The binder covers a methionine-rich surface of the copper chaperone PCu(A)C from Hahella, made up of exposed strands, a neighbouring loop and a stretch near the C-terminus. The sequence shown may be just one domain of the protein.

Target sequence: MLNMKKLLLSALILLSSISAPAFSHGAKEGDIMVKHPWMRMVPVAGMNGAGYMTLTNMSDHQDRLVAIKGDWAKKFEIHETRDNNGMMEMQPVPEGVALPPGKTVELQPAGYHVMIMKIERQIRPGERLPVTLVFERNQQIDTFIVAQSLSGNDHEHH

Starting design, an 81-residue minibinder: MKREELYREEMTRITPKGISIKVILVAYKDDKGKIYRNLQIQIDDGGHYIKFPVNFPDDISREEALNIAKAYMKALVEELE

The predicted pose of the binder on its target:
Amino acid sequence: MLNMKKLLLSALILLSSISAPAFSHGAKEGDIMVKHPWMRMVPVAGMNGAGYMTLTNMSDHQDRLVAIKGDWAKKFEIHETRDNNGMMEMQPVPEGVALPPGKTVELQPAGYHVMIMKIERQIRPGERLPVTLVFERNQQIDTFIVAQSLSGNDHEHH
Amino acid sequence: MKREELYREEMTRITPKGISIKVILVAYKDDKGKIYRNLQIQIDDGGHYIKFPVNFPDDISREEALNIAKAYMKALVEELE
Repeated sequence: MLNMKKLLLSALILLSSISAPAFSHGAKEGDIMVKHPWMRMVPVAGMNGAGYMTLTNMSDHQDRLVAIKGDWAKKFEIHETRDNNGMMEMQPVPEGVALPPGKTVELQPAGYHVMIMKIERQIRPGERLPVTLVFERNQQIDTFIVAQSLSGNDHEHH
Repeated sequence: MKREELYREEMTRITPKGISIKVILVAYKDDKGKIYRNLQIQIDDGGHYIKFPVNFPDDISREEALNIAKAYMKALVEELE
């Protein structure tokens, strides 16, 4: 148990260096930093999954995450979980996620997330699942969602 | 909007290391008569408690949902044993 959890934490630390596919030392109009895209593993094909990440708009212009693309699931949608009088409800957000200048926006379990629909195969812990993030200012970022174990990744949940 | 719970099936395992795993299949019916199913997964290792849902596609049968719930339990047992 302890060695396995330490191994998973080490793997997550090593994989964090691969979650920032496009980063510039200088400010560029429309620059978005993507940190820690992740999901839980999926033991059977045909299920839905949820993807999470941190987005920072490093530019001085408004931007918006408007779409996610990938070839390992039927559809990717942006959803939001909202508290409606104590009931947690999920709704599509077809307009996408606003990214104000200089702000960091979290896609997380109790908020915005990527609904990944009808995943076409089993997804094992540690897999790197390619996605393209599409932003309103015509910026696209290719990155990977890293699958975590069902019980793992305590650092970002607490 | 109110959801009516239709049925619930619970699987529980306690691993040799004392980790409690619950996989709970829940079905709801909304006010338009549409049936939704999800899994509630709960893991308690004495120091950490993890709870999260897994949502099914809309048109999954009760039998198919139960088989998937068993697959999640199997994966959790393999991971935590």

All structures and outcomes here are computed predictions, and real binding may differ.

At the start, binder Phe56, Pro57, Ile68 and Tyr72 gather around target Met47. Binder Phe52, Tyr72 and Leu76 lie against target Leu150, and binder Ile43, Ile50 and Leu80 against target Ser151. From the binder's helix, Glu79 hydrogen bonds to the target's Ser149–Ser151 stretch.

## Step 1: N38Y/F52Y

N38Y/F52Y on the target: probable improvement. Binder Tyr52, on the fourth strand, keeps phenylalanine's packing against target Arg40 and Leu150 and adds a hydrogen bond to the Leu150 backbone. Binder position 38 makes no stable contact before or after, so the hydroxyl at 52 is the likelier cause, though neither substitution is tested alone. The variant becomes the current lead.

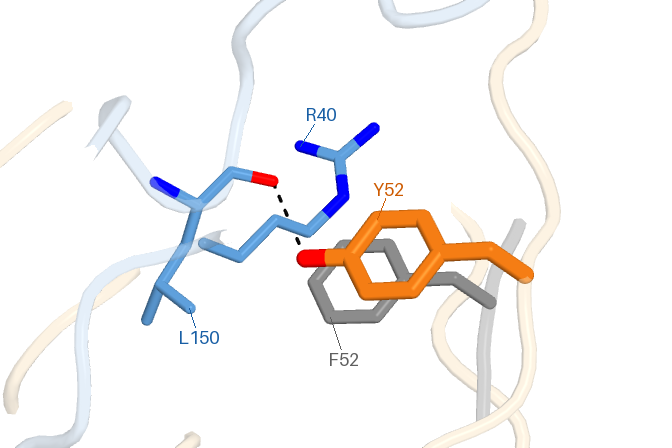
F52Y beside target Arg40 and Leu150, with the old side chain gray, the new one orange and target residues blue. Here and below, any dashes link polar atoms that lie close in one sampled model; some don't hold up in repeat predictions, and the text doesn't count them.

## Step 2: L76I/L80A

Following L76I/L80A, predicted binding is about unchanged, and the current lead stays. On the binder's helix, isoleucine at 76 meets target Leu150 as leucine does, while the shorter Ala80 lets go of target Ser151. Binder Glu79 also loses its hydrogen bond to target Ser149 and its packing against Ser151, so these contacts appear dispensable.

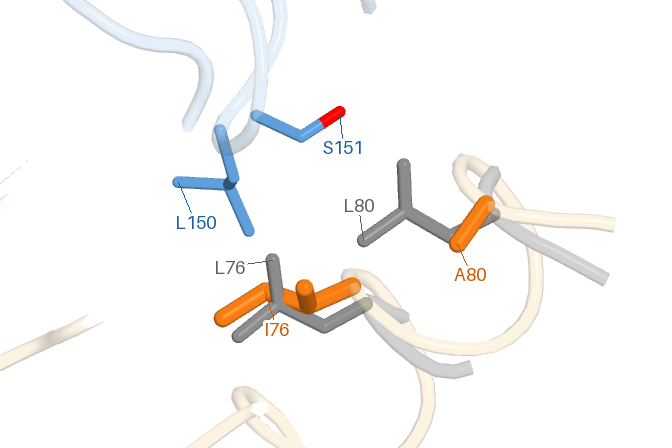
L76I/L80A with target Leu150 and Ser151.

## Step 3: R3K/E79P

R3K/E79P vs. the current lead: predicted advantage to the lead. Binder Pro79 loses all of glutamate's contacts with target Ser149, Leu150 and Ser151, and proline may also distort the helix. Binder Arg3 rests on target Met87 and hydrogen bonds to the Met88 backbone, whereas Lys3 only grazes that strand. Either loss could contribute.

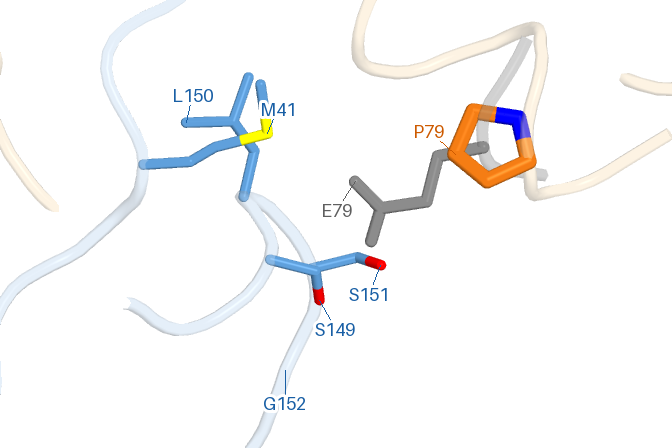
E79P with target Met41 and Ser149 through Gly152.

## Step 4: N55S/A71G

N55S/A71G is a probable wash and is not kept. Binder Asn55, on the fourth strand, only brushes target Met47, Asn48, Met90 and Met115. Serine there hydrogen bonds to Asn48, perhaps gaining little over a bond to water. Binder position 71 stays at the margin near target Val44, with or without its methyl group.

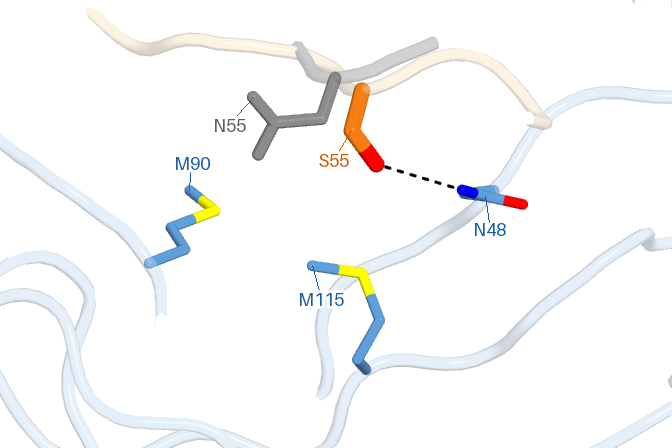
N55S with target Asn48, Met90 and Met115.

## Step 5: N55Q/A71S

After N55Q/A71S, modelled binding is much the same, and the current lead stands. The binder's longer Gln55 reaches target Met115, and binder Pro53 picks up target Met88, with no evident net benefit. Binder Ser71, like alanine, only skims target Pro43 and Val44.

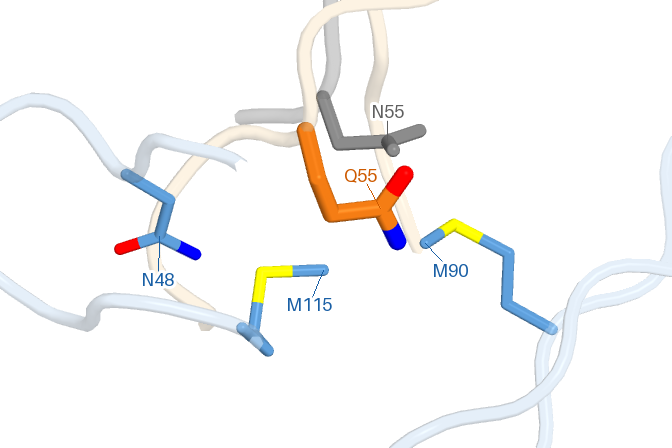
N55Q with target Asn48, Met90 and Met115.

## Step 6: R3A/I50L

R3A/I50L vs. the current lead: a predicted tie, so neither substitution is kept. Binder Leu50 meets target Ser151 just as isoleucine does. Binder Ala3 trades arginine's hold on target Met87 and Met88 for contact with Glu89. Meanwhile, binder Tyr38 and Pro53 engage target Met88, which may compensate.

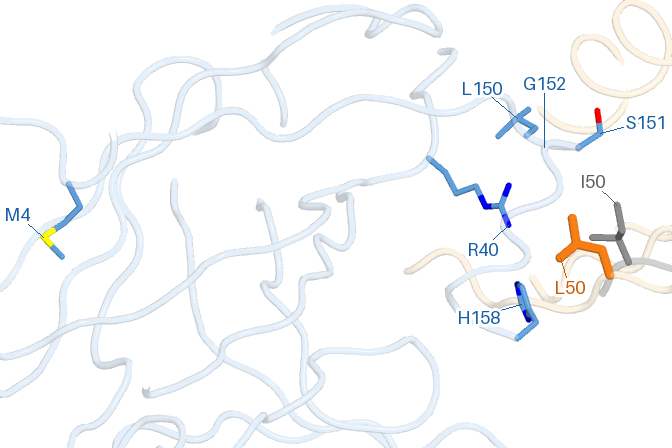
I50L with target residues including Arg40, Leu150 and Ser151.

## Step 7: Y52A/E79F

Y52A/E79F on the target: probable severe impairment. The variant cannot be placed on the target with confidence, so its contacts are unknown. The substitutions remove two binder side chains that hydrogen bond to the backbone of target Leu150, and neither replacement side chain can do so. That plausibly leaves this end of the interface unanchored.

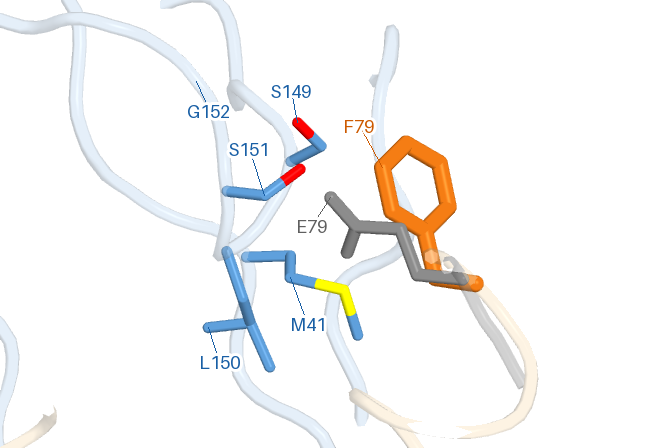
E79F, with the variant laid onto the earlier design's pose, near target Met41 and Ser149 through Gly152.

## Step 8: Y36W/L76Y

Following Y36W/L76Y, the complex shows greatly impaired predicted binding. Binder Tyr76 still meets target Leu150, and binder position 36 gains only a glancing touch on target Glu89 and Met90. The binder shifts, picking up some methionine contacts but losing its Tyr52 hydrogen bond and the packing of its Ile43 and Pro57 against target Ser151 and Met47, respectively. One or both larger rings may not fit the original arrangement.

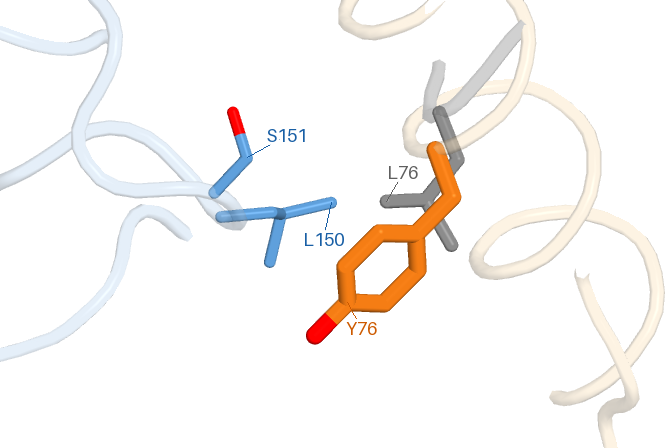
L76Y with target Leu150 and Ser151.

## Step 9: Y52S/F56I

Y52S/F56I vs. the current lead: a large predicted advantage to the lead. Binder Ser52 has a hydroxyl but apparently lacks the reach, and contact with target Arg40 and Leu150 disappears. In the binder's loop, Ile56 still lies against target Met47 but loses the backbone hydrogen bond that Phe56 makes to target Asn48. A new salt bridge from binder Asp59 to target Lys118 does not make up the difference.

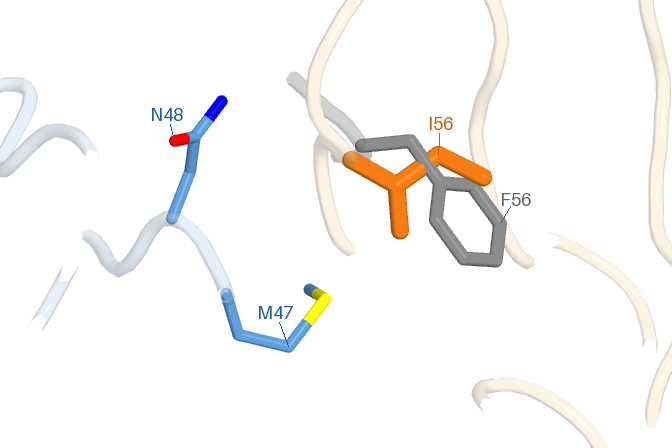
F56I with target Met47 and Asn48.

## Step 10: Y52F/L76T

Y52F/L76T is a probable major impairment. Binder Phe52 keeps the ring against target Arg40 and Leu150 but loses the hydrogen bond, while the small, polar Thr76 on the binder's helix hardly reaches Leu150. Loosening two holds on one target residue could explain the drop. This fits a useful hydroxyl at 52 without isolating its effect.

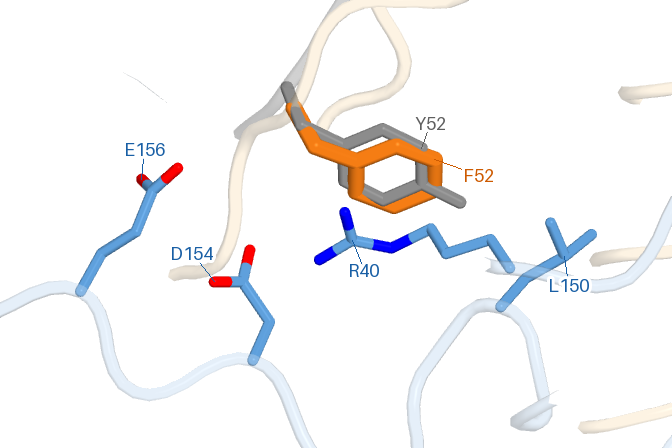
Y52F with target Arg40, Leu150, Asp154 and Glu156.

## Step 11: N55F/A75V

Following N55F/A75V, the complex shows improved predicted binding. Where asparagine makes only faint contact, binder Phe55 settles against target Thr81, Met88, Met90 and Met115. Flexible, nonpolar methionines are well suited to wrapping an aromatic ring. On the binder's helix, Val75 exchanges alanine's contact with target Pro43 for Met41 and Leu150.

Elsewhere, binder Tyr28 gains a hydrogen bond to the backbone of target Met90, and binder Glu5 meets target Met87. Both substitutions plausibly bury more nonpolar surface, and both are carried forward in the current lead.

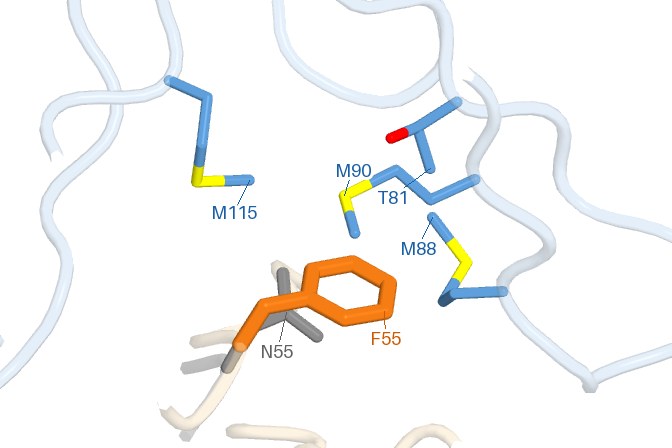
N55F with target Thr81, Met88, Met90 and Met115.

## Step 12: E5F/R37A

E5F/R37A vs. the current lead: an expected tie, and the lead stays. On the binder's first strand, Phe5 loses glutamate's contact with target Met87 despite being more hydrophobic. Binder position 37 has no lasting contact in either form. The hydrogen bond from binder Tyr28 to target Met90 also goes, at little apparent cost.

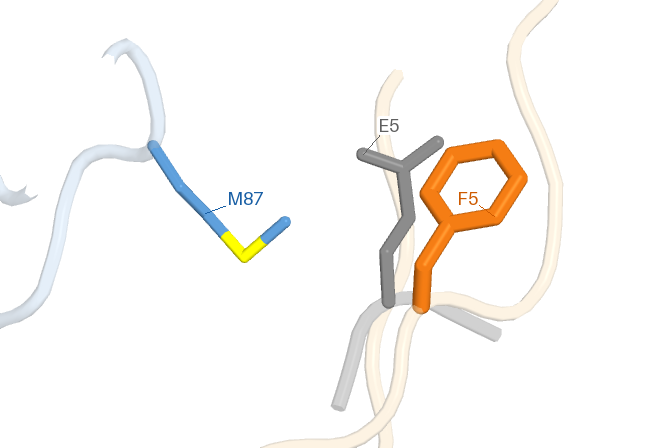
E5F with target Met87.

## Step 13: F55Y/P57F

F55Y/P57F on the target: probable impairment. Binder Tyr55 hydrogen bonds to target Thr81 and keeps Met90 and Met115, but loses Met88. Binder Phe57 retains target Lys118 while giving up proline's contacts with Met47 and Asn48. The new bond seems not to repay the lost packing, and removing proline may also loosen the binder's loop.

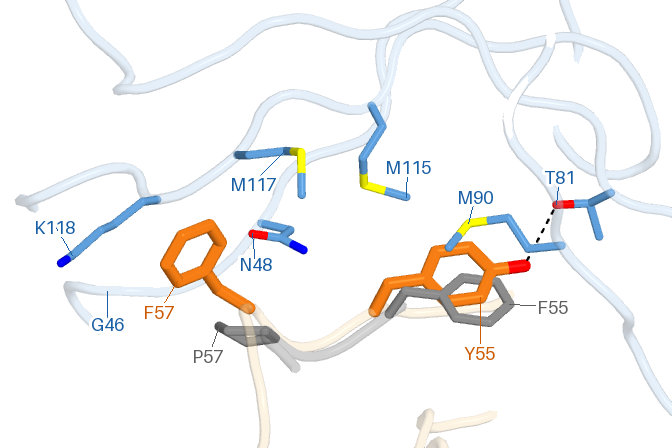
F55Y/P57F with target residues including Asn48, Thr81, Met90, Met115 and Lys118.

## Step 14: R3Y/K51E

After R3Y/K51E, computed binding is essentially unchanged, and the pair is not kept. Binder Tyr3 stays against target Glu89 without arginine's salt bridge. Binder Glu51 replaces lysine's salt bridge to target Asp83 with a close approach of like charges. The contacts suggest a penalty and do not explain the tie.

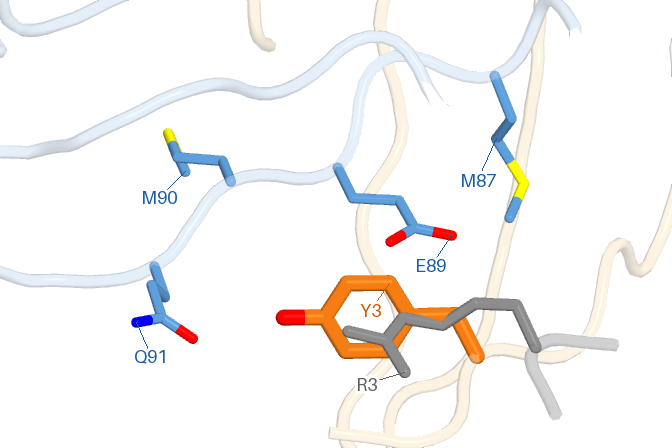
R3Y with target Met87, Glu89, Met90 and Gln91.

## Step 15: Y36P/E79I

Y36P/E79I vs. the current lead: the prediction strongly favors the lead. Binder Ile79 touches target Met41 but cannot replace glutamate's hydrogen bonds to Leu150 and Ser151. Binder Pro36 loses tyrosine's packing against target Met90 and, lacking a backbone NH, may disrupt the binder's third strand. The damage could come from either site.

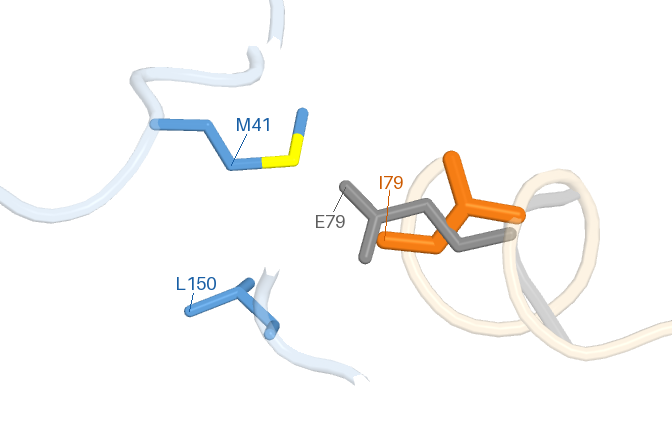
E79I, with the old binder laid onto the new pose, near target Met41 and Leu150.

## Step 16: F55H/P57H

F55H/P57H on the target: probable severe impairment. Binder His55, smaller and more polar than phenylalanine, keeps target Met90 and Met115 but loses Thr81 and Met88. Binder His57 only grazes target Gly46 and Asn48, where proline sits against Met47, Asn48 and Lys118. Poorer packing at both positions is the likely explanation.

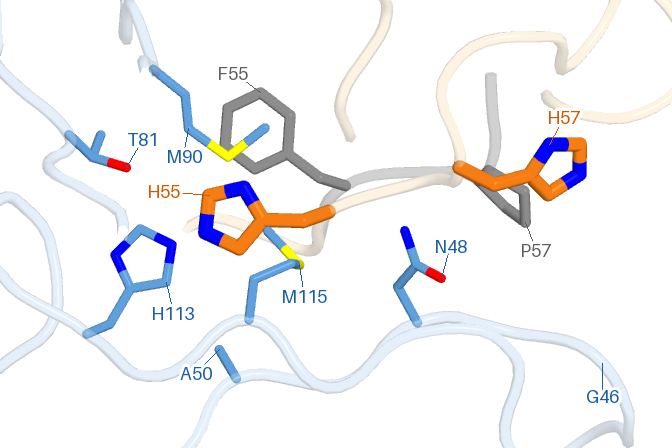
F55H/P57H with target residues including Gly46, Asn48, Thr81, Met90 and Met115.

## Final design

The best design is the lead from step 11, carrying N38Y/F52Y/N55F/A75V. It is predicted to bind far better than the start, and its interface is modelled with confidence. Binder Tyr38, which has no stable contact when introduced, now rests on target Met88 and hydrogen bonds to its backbone.

Final sequence: MKREELYREEMTRITPKGISIKVILVAYKDDKGKIYRYLQIQIDDGGHYIKYPVFFPDDISREEALNIAKAYMKVLVEELE

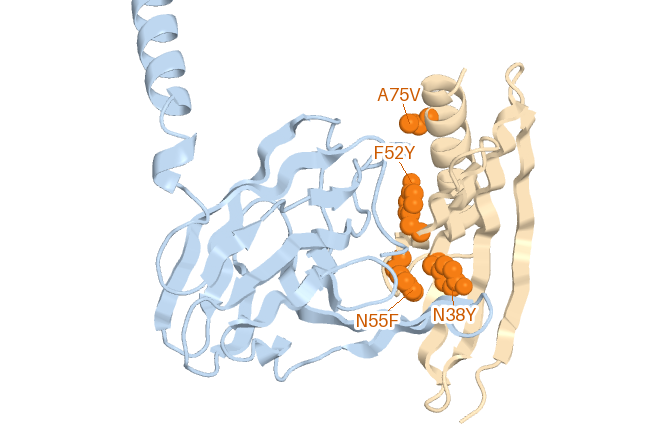
The final complex, with the target pale blue, the binder pale orange and side chains that differ from the start as orange spheres.

## What this target wants

The predictions favor a binder that hydrogen bonds to the backbone around target Leu150 and Ser151 and covers the methionines with nonpolar side chains. Binder Tyr52 and Glu79 supply those bonds, and every variant that replaces either fares worse, though always alongside a second substitution. For packing, the predictions favor phenylalanine at binder position 55 among target Met88, Met90 and Met115, and binder Phe56 and Pro57 beside target Met47. Against target Leu150, they favor medium-sized aliphatic residues: valine at binder position 75, and leucine or isoleucine at 76.

The paired substitutions argue against small residues at binder position 52, more polar rings at 55, aromatic rings at 57, bulky or polar residues at 76, and proline in the helix or third strand. Binder positions 3, 5, 37, 50, 51, 71 and 80 appear more tolerant, and salt bridges seem to add little to predicted binding.